The target is a bacterial thermonuclease family protein.

Target sequence: MDEFLYHYEARLVSVYDGDTIRVDLSLGFNIWQLNKPIRLYGIDTPELRGVEREQGLVVRDIVEQRLRQADRLIIETHKDSTGKYGRLLGTVHYRVAEQWHNLNQELLDEGLAAAYLE

Starting minibinder: SPSIMAELSKKEQKQIDKLFKDIIKKTEKTGKASKKEFKDFLKELKKLAKSFKSDSSRLIELIDEFEELADDLETGEQYYLALQKLADDLERN

All structures, and the effect of every edit, are inferred from computer predictions rather than measured.

Problem 1. Binder E65, in helix 3, forms a salt bridge with target R49. What does E65W do?

Solution. It is strongly disfavored by the calculation, which finds no reliable binding mode. A bulky, neutral tryptophan probably makes a poor substitute for an acid beside this arginine.

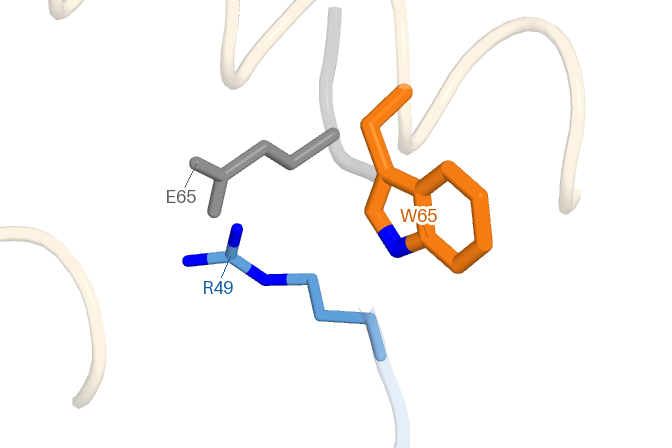
E65W near target R49, with the old side chain gray, the new one orange and target residues blue. Each close-up shows one of several predicted models, with close polar atoms joined by dashes; a bond that most other predictions lack is treated as absent in the text.

Problem 2. Binder A82, in helix 4, rests against target Y16. How does A82K fare?

Solution. The edit is predicted to be very damaging, and the binder's placement becomes uncertain. A long, charged lysine may not fit where a methyl group meets the ring.

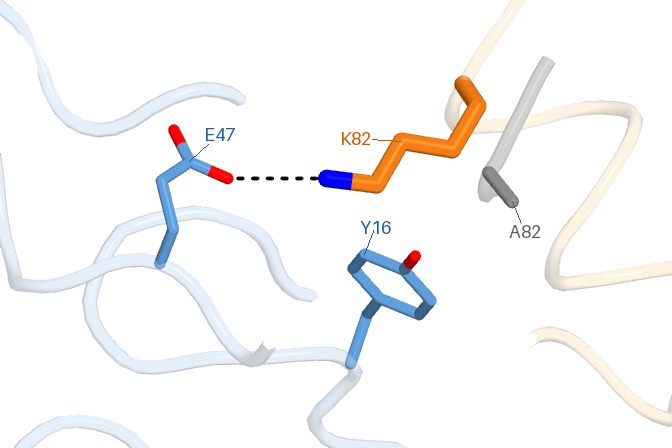
A82K with target Y16 and E47.

Problem 3. Binder D17, in helix 1, lies against target K84 in a salt bridge and hydrogen-bonds to target Y85. What follows from D17F?

Solution. The design comes out far behind in the prediction, without a dependable structure. Phenylalanine can make neither polar interaction, which likely explains the loss.

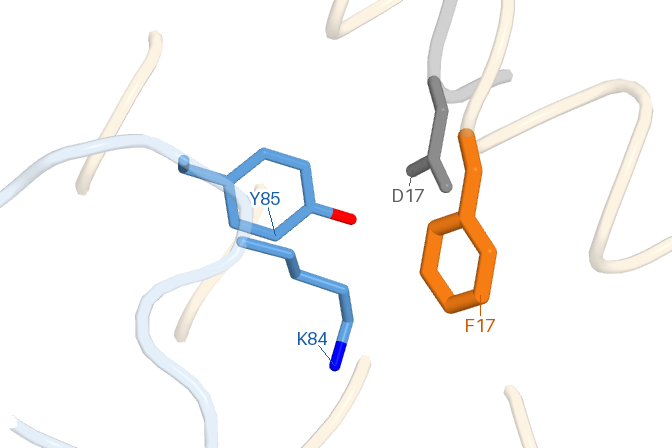
D17F with target K84 and Y85.

Problem 4. Binder K21 grazes target Y85, and binder Y80 contacts target P37. Binder D88 pairs with target R39 and R87, while binder R92 sits near those same arginines, touches target Y116 and pairs with target E118. How do K21L, Y80M, D88E and R92E fare together?

Solution. The calculation strongly disfavors them and settles on no clear complex. Altered charge pairing may contribute, but no edit can be singled out.

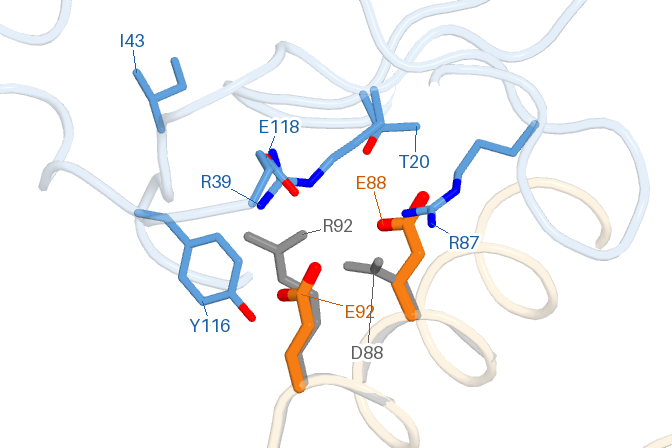
R92E and D88E, laid onto the earlier pose, near target R39, R87, Y116 and E118.

Problem 5. Binder D17 still engages target K84 and Y85. What about D17E?

Solution. This design comes out behind, though by less than D17F, and its placement is also uncertain. The charge is retained, so aspartate's shorter reach seems to matter too.

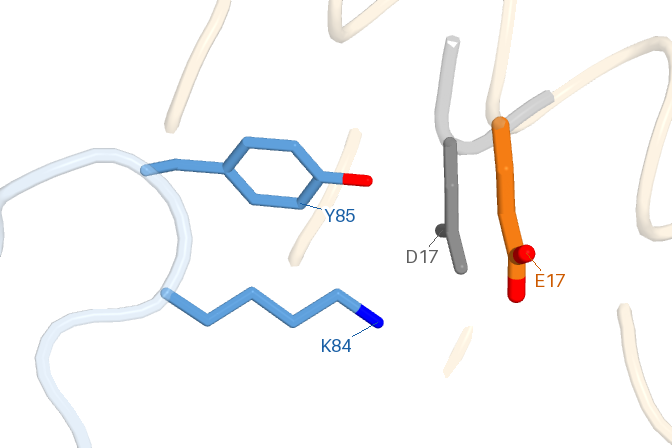
D17E with target K84 and Y85.

Problem 6. Binder F66, in helix 3, leans on target R49. Binder Q84, in helix 4, touches target P37 and hydrogen-bonds to the backbone of target Y85. What do F66E and Q84L do?

Solution. The pair is predicted to be advantageous and gives the best design so far. E66 forms a salt bridge with target R49, and L84 trades the hydrogen bond for packing against target R87 as well as P37. Binder L62 and E65 gain contacts with target R49 and G50, respectively. Charge pairing, nonpolar packing or both could be responsible.

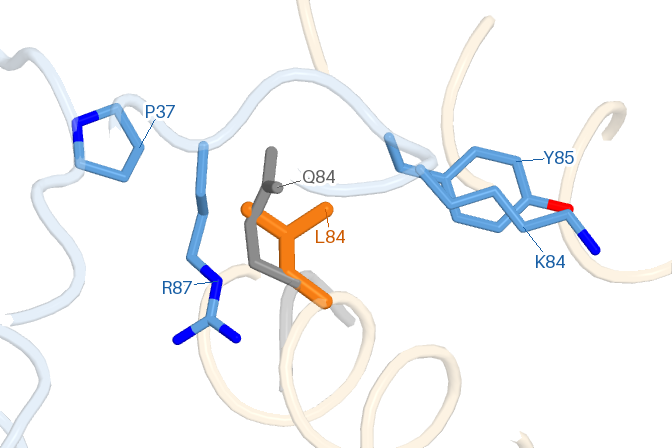
Q84L with target P37, Y85 and R87.

Problem 7. In helix 4, binder E77 pairs with target R22 and hydrogen-bonds to target S14, and binder L84 touches target P37 and R87. Binder A87 meets target Y85, and binder D89 pairs with target R49 near target E47. What results from E77A, L84Q, A87Q and D89Q?

Solution. The design falls far behind in the prediction, with no trustworthy arrangement. Removing acids and nonpolar packing together leaves the cause unresolved.

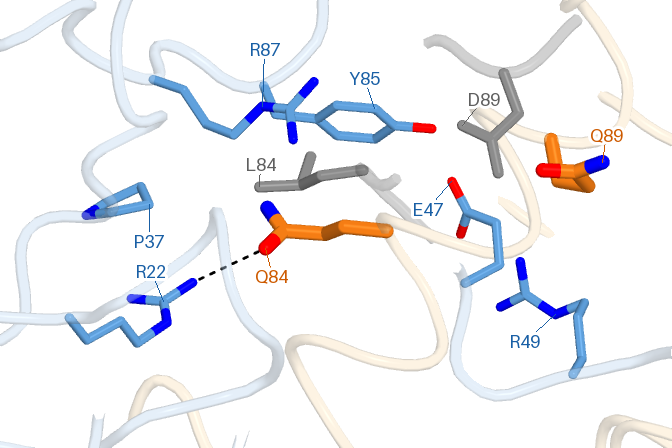
L84Q and D89Q near target P37, E47, R49 and R87.

Problem 8. Binder L69, in helix 3, sits against target L48 and R49. How does L69E compare?

Solution. It is predicted to be very damaging, and no convincing complex emerges. Despite the nearby arginine, pressing a charge against target L48 is probably costly.

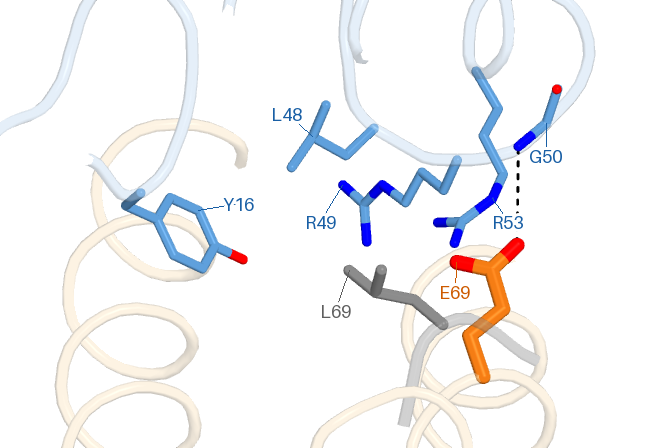
L69E with target L48, R49 and R53.

Problem 9. Binder E77 lies against target R22 in a salt bridge and hydrogen-bonds to target S14. What does E77D change?

Solution. The calculation favors it, making this the best design so far. D77 keeps the same interactions, so the contacts do not explain the gain.

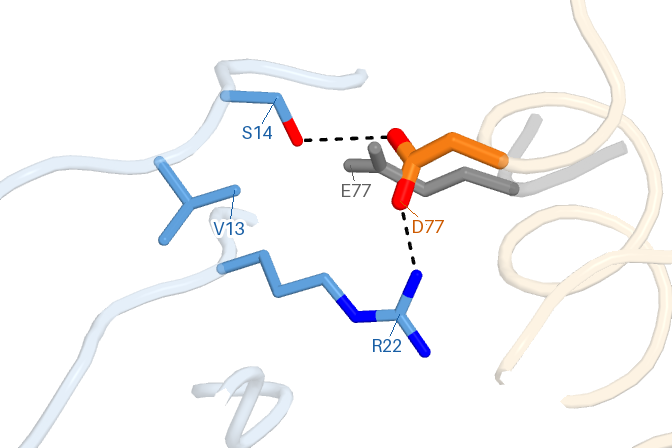
E77D with target S14 and R22.

Problem 10. Binder D72, in helix 3, touches target R53 and forms a salt bridge with it. What about D72E?

Solution. The edit is predicted to be tolerated, with essentially no change, and is not kept. E72 makes the same contacts, perhaps because the flexible arginine accommodates either length.

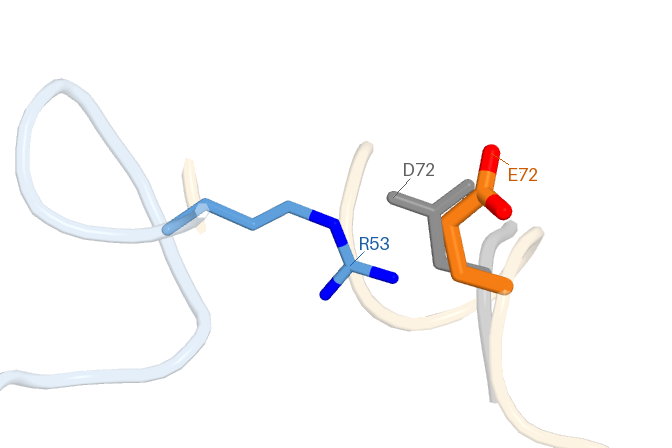
D72E with target R53.

Problem 11. Binder I24 contacts target Y85. Binder K85 touches target Y16 and pairs with target D17, D19 and E47, close to target R87. Binder D89 pairs with target R49 near E47, and binder R92 meets target Y116 and E118 near R39. How do I24F, K85D, D89S and R92K fare?

Solution. They come out ahead in the prediction and form the best design so far. F24 stays against target Y85. D85 pairs with target R49, despite approaching target D17 and E47, and S89 hydrogen-bonds to that arginine. K92 keeps target Y116 and pairs with target D44 and E47.

Elsewhere, binder E65 and D77 lose their salt bridges. D77 exchanges its hydrogen bond to target S14 for one to N35 and a backbone bond to R22, while binder L81 reaches target T20. The rearranged charges may suit the surface better, but no edit is isolated.

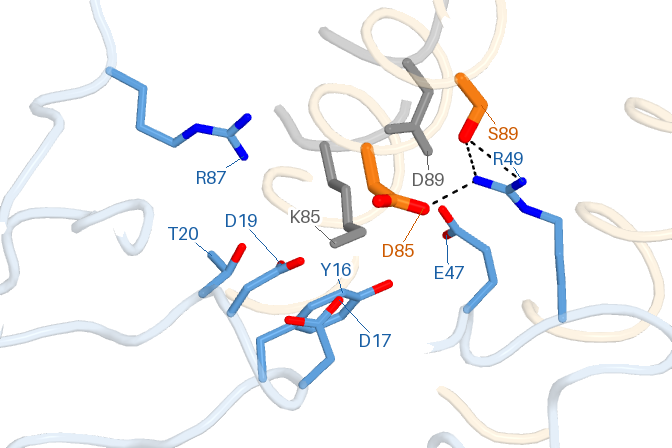
K85D and D89S near target D17, D19, E47 and R49.

Problem 12. Binder F24 rests on target Y85, and binder D85 pairs with target R49. What do F24M and D85Y do?

Solution. Both together are strongly disfavored, and the calculation cannot place the binder reliably. Losing the aromatic contact or replacing the acid with a bulky ring could each contribute.

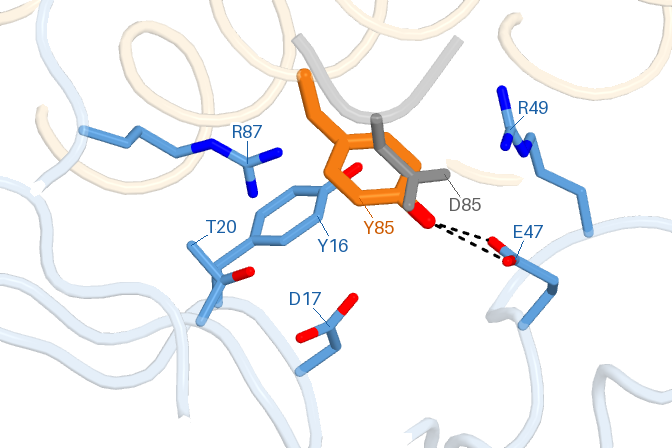
D85Y near target Y16, E47 and R49.

Problem 13. Binder I23, in helix 1, has no persistent contact with the target. What is the effect of I23F?

Solution. The prediction is about level, so I23 stays. Binder A82 gains contact with target Y16, but F23 remains off the interface, which probably explains the indifference.

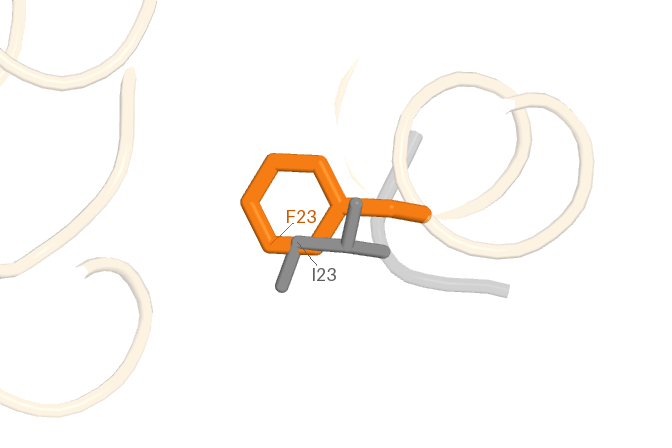
I23F, with no target residue close enough to draw.

Problem 14. Binder K21 brushes target Y85, binder L62 and S89 contact target R49, and binder L81 nestles among target Y16, T20, R22 and P37. How do K21A, L62D, L81F and S89T fare?

Solution. The set is predicted to be very damaging. A21, F81 and T89 keep their predecessors' contacts, but D62 only skims target R49. Binder D77 swaps its hydrogen bonds to target R22 and N35 for a salt bridge with R22, and binder Q78 leaves target Y16. The larger F81 may displace helix 4, though the other edits could be responsible.

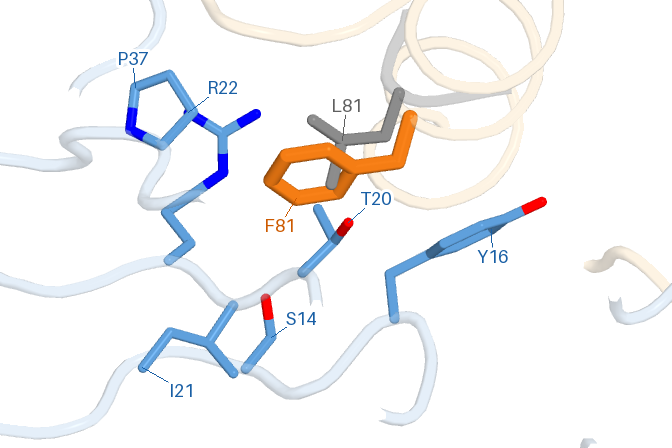
L81F among target Y16, T20, R22 and P37.

Problem 15. Binder F20, L62 and L84 lie against target Y85, R49 and R87, respectively, while binder Y80 lightly touches target R22 and P37. What follows from F20L, L62R, Y80F and L84I?

Solution. The design comes out far behind and is modelled in a different orientation. F80 meets target L27, Q33 and K36, R62 approaches the like-charged target K79, and L20 and I84 make only glancing contacts. Disturbing several packing residues at once may undermine the original fit.

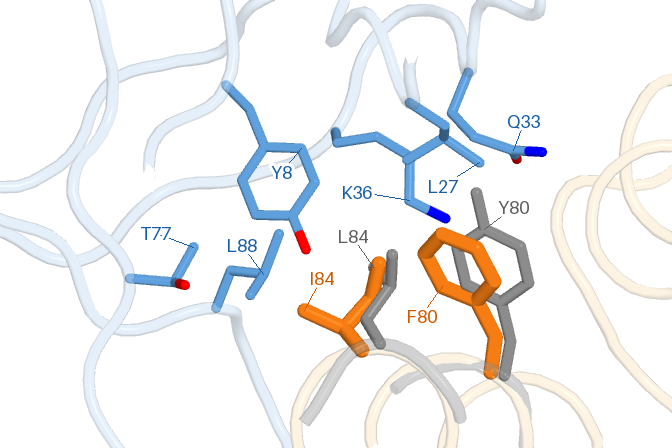
Y80F and L84I, with the old binder laid onto the new pose, near target Y8, L27, Q33 and K36.

Problem 16. Binder L62, D85 and S89 all engage target R49, and binder L69 touches target L48. What do L62Y, L69F, D85R and S89D do?

Solution. The calculation strongly disfavors them, although Y62 hydrogen-bonds to target R49 and F69 contacts target L48 and R49. R85 pairs with target D17 and D19 and hydrogen-bonds to T20, but approaches target R39 and R87. D89 sits near target E47, and binder E65 trades its packing for a salt bridge with target R49. Repulsion, and the lost bonds from positions 85 and 89 to that arginine, may outweigh the gains.

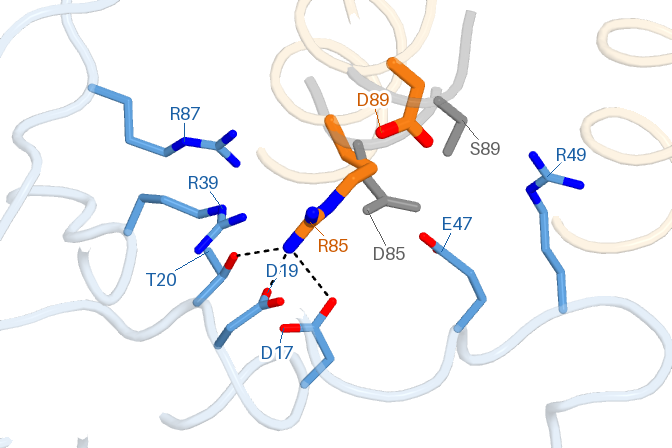
D85R and S89D near target D17, E47, R49 and R87.

Problem 17. Binder S89, in helix 4, hydrogen-bonds to target R49. How does S89W fare?

Solution. It is predicted to be very damaging, leaving no credible binding mode. Tryptophan removes the hydroxyl and probably crowds the site.

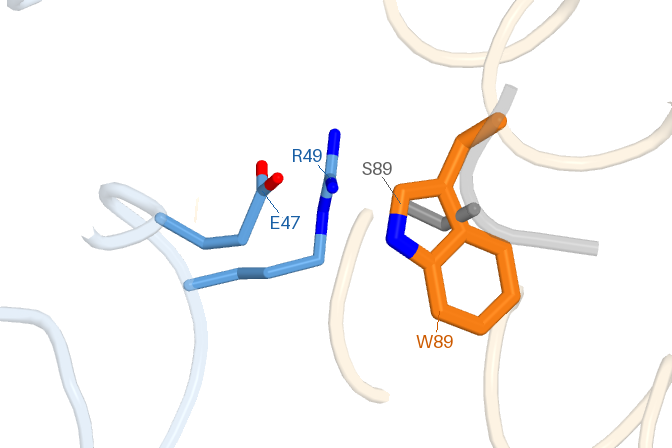
S89W with target E47 and R49.

Problem 18. Binder L62, D85 and S89 contact target R49, and binder D72 pairs with target R53. What results from L62W, D72E, D85Q and S89Y?

Solution. The design trails far behind in the prediction, and its structure is uncertain. D72E was tolerated alone, so the added bulk and lost charge around target R49 are likelier causes.

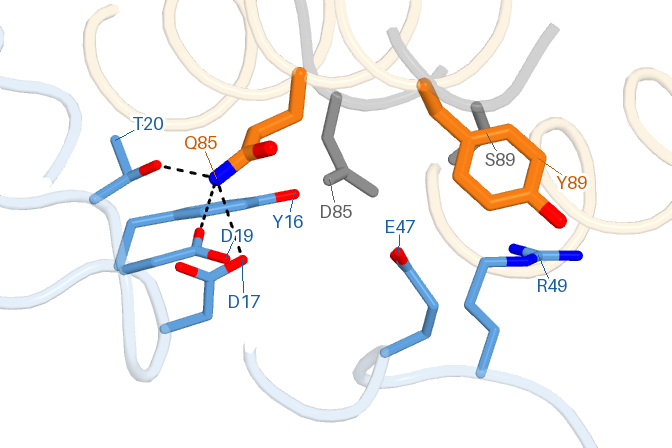
D85Q and S89Y near target D17, E47 and R49.

Problem 19. Binder L81, in helix 4, fits among target Y16, T20, R22 and P37. What does L81A do?

Solution. The calculation strongly disfavors it. A81 reaches only target Y16, binder D77 loses contacts with target R22, and binder E65 leaves target G50. New contacts from binder D17, L84 and D85 do not compensate, suggesting that alanine leaves an important space unfilled.

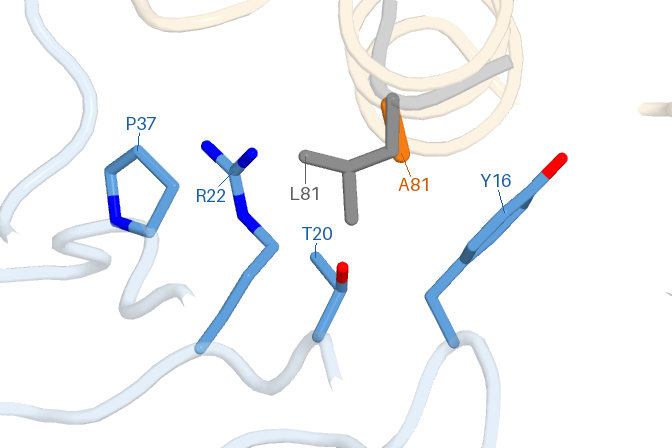
L81A among target Y16, T20, R22 and P37.

The best design overall comes from Problem 11 and carries I24F, F66E, E77D, Q84L, K85D, D89S and R92K. It is far ahead of the start in the prediction, with a confidently modelled interface.

Final sequence: SPSIMAELSKKEQKQIDKLFKDIFKKTEKTGKASKKEFKDFLKELKKLAKSFKSDSSRLIELIDEEEELADDLETGDQYYLALLDLADSLEKN

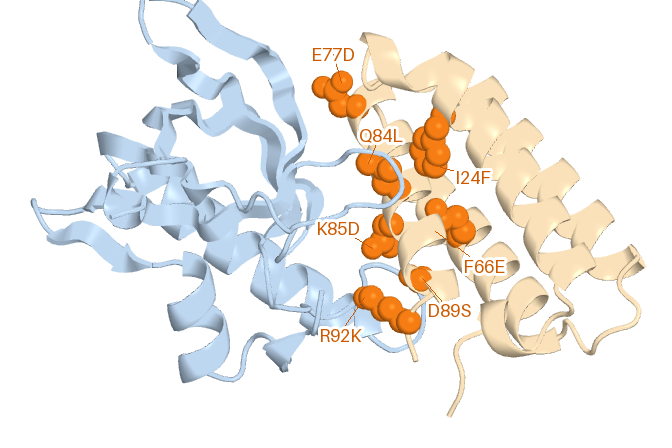
The final complex, with the target pale blue, the binder pale orange and side chains changed from the start as orange spheres.

For this target, the predictions favor nonpolar packing combined with well-placed acids. Single edits support leucine at binder 81 against target Y16, T20, R22 and P37, a nonpolar residue at binder 69 against target L48, and a small one at binder 82. They favor aspartate over glutamate at binder 17, by target K84, and binder 77, by target R22, while either acid serves at binder 72, by target R53.

Target R49 gathers binder L62, E65, E66, D85 and S89. Binder F20, F24 and A87 cover target Y85, binder L84 and D88 meet target R87, binder E91 pairs with target K84, and binder K92 reaches target D44, E47 and Y116. Most of these are supported only by grouped edits or modelled contacts.

The predictions argue against tryptophan at binder 65 or 89, phenylalanine at 17, lysine at 82, glutamate at 69 and shrinking 81 to alanine.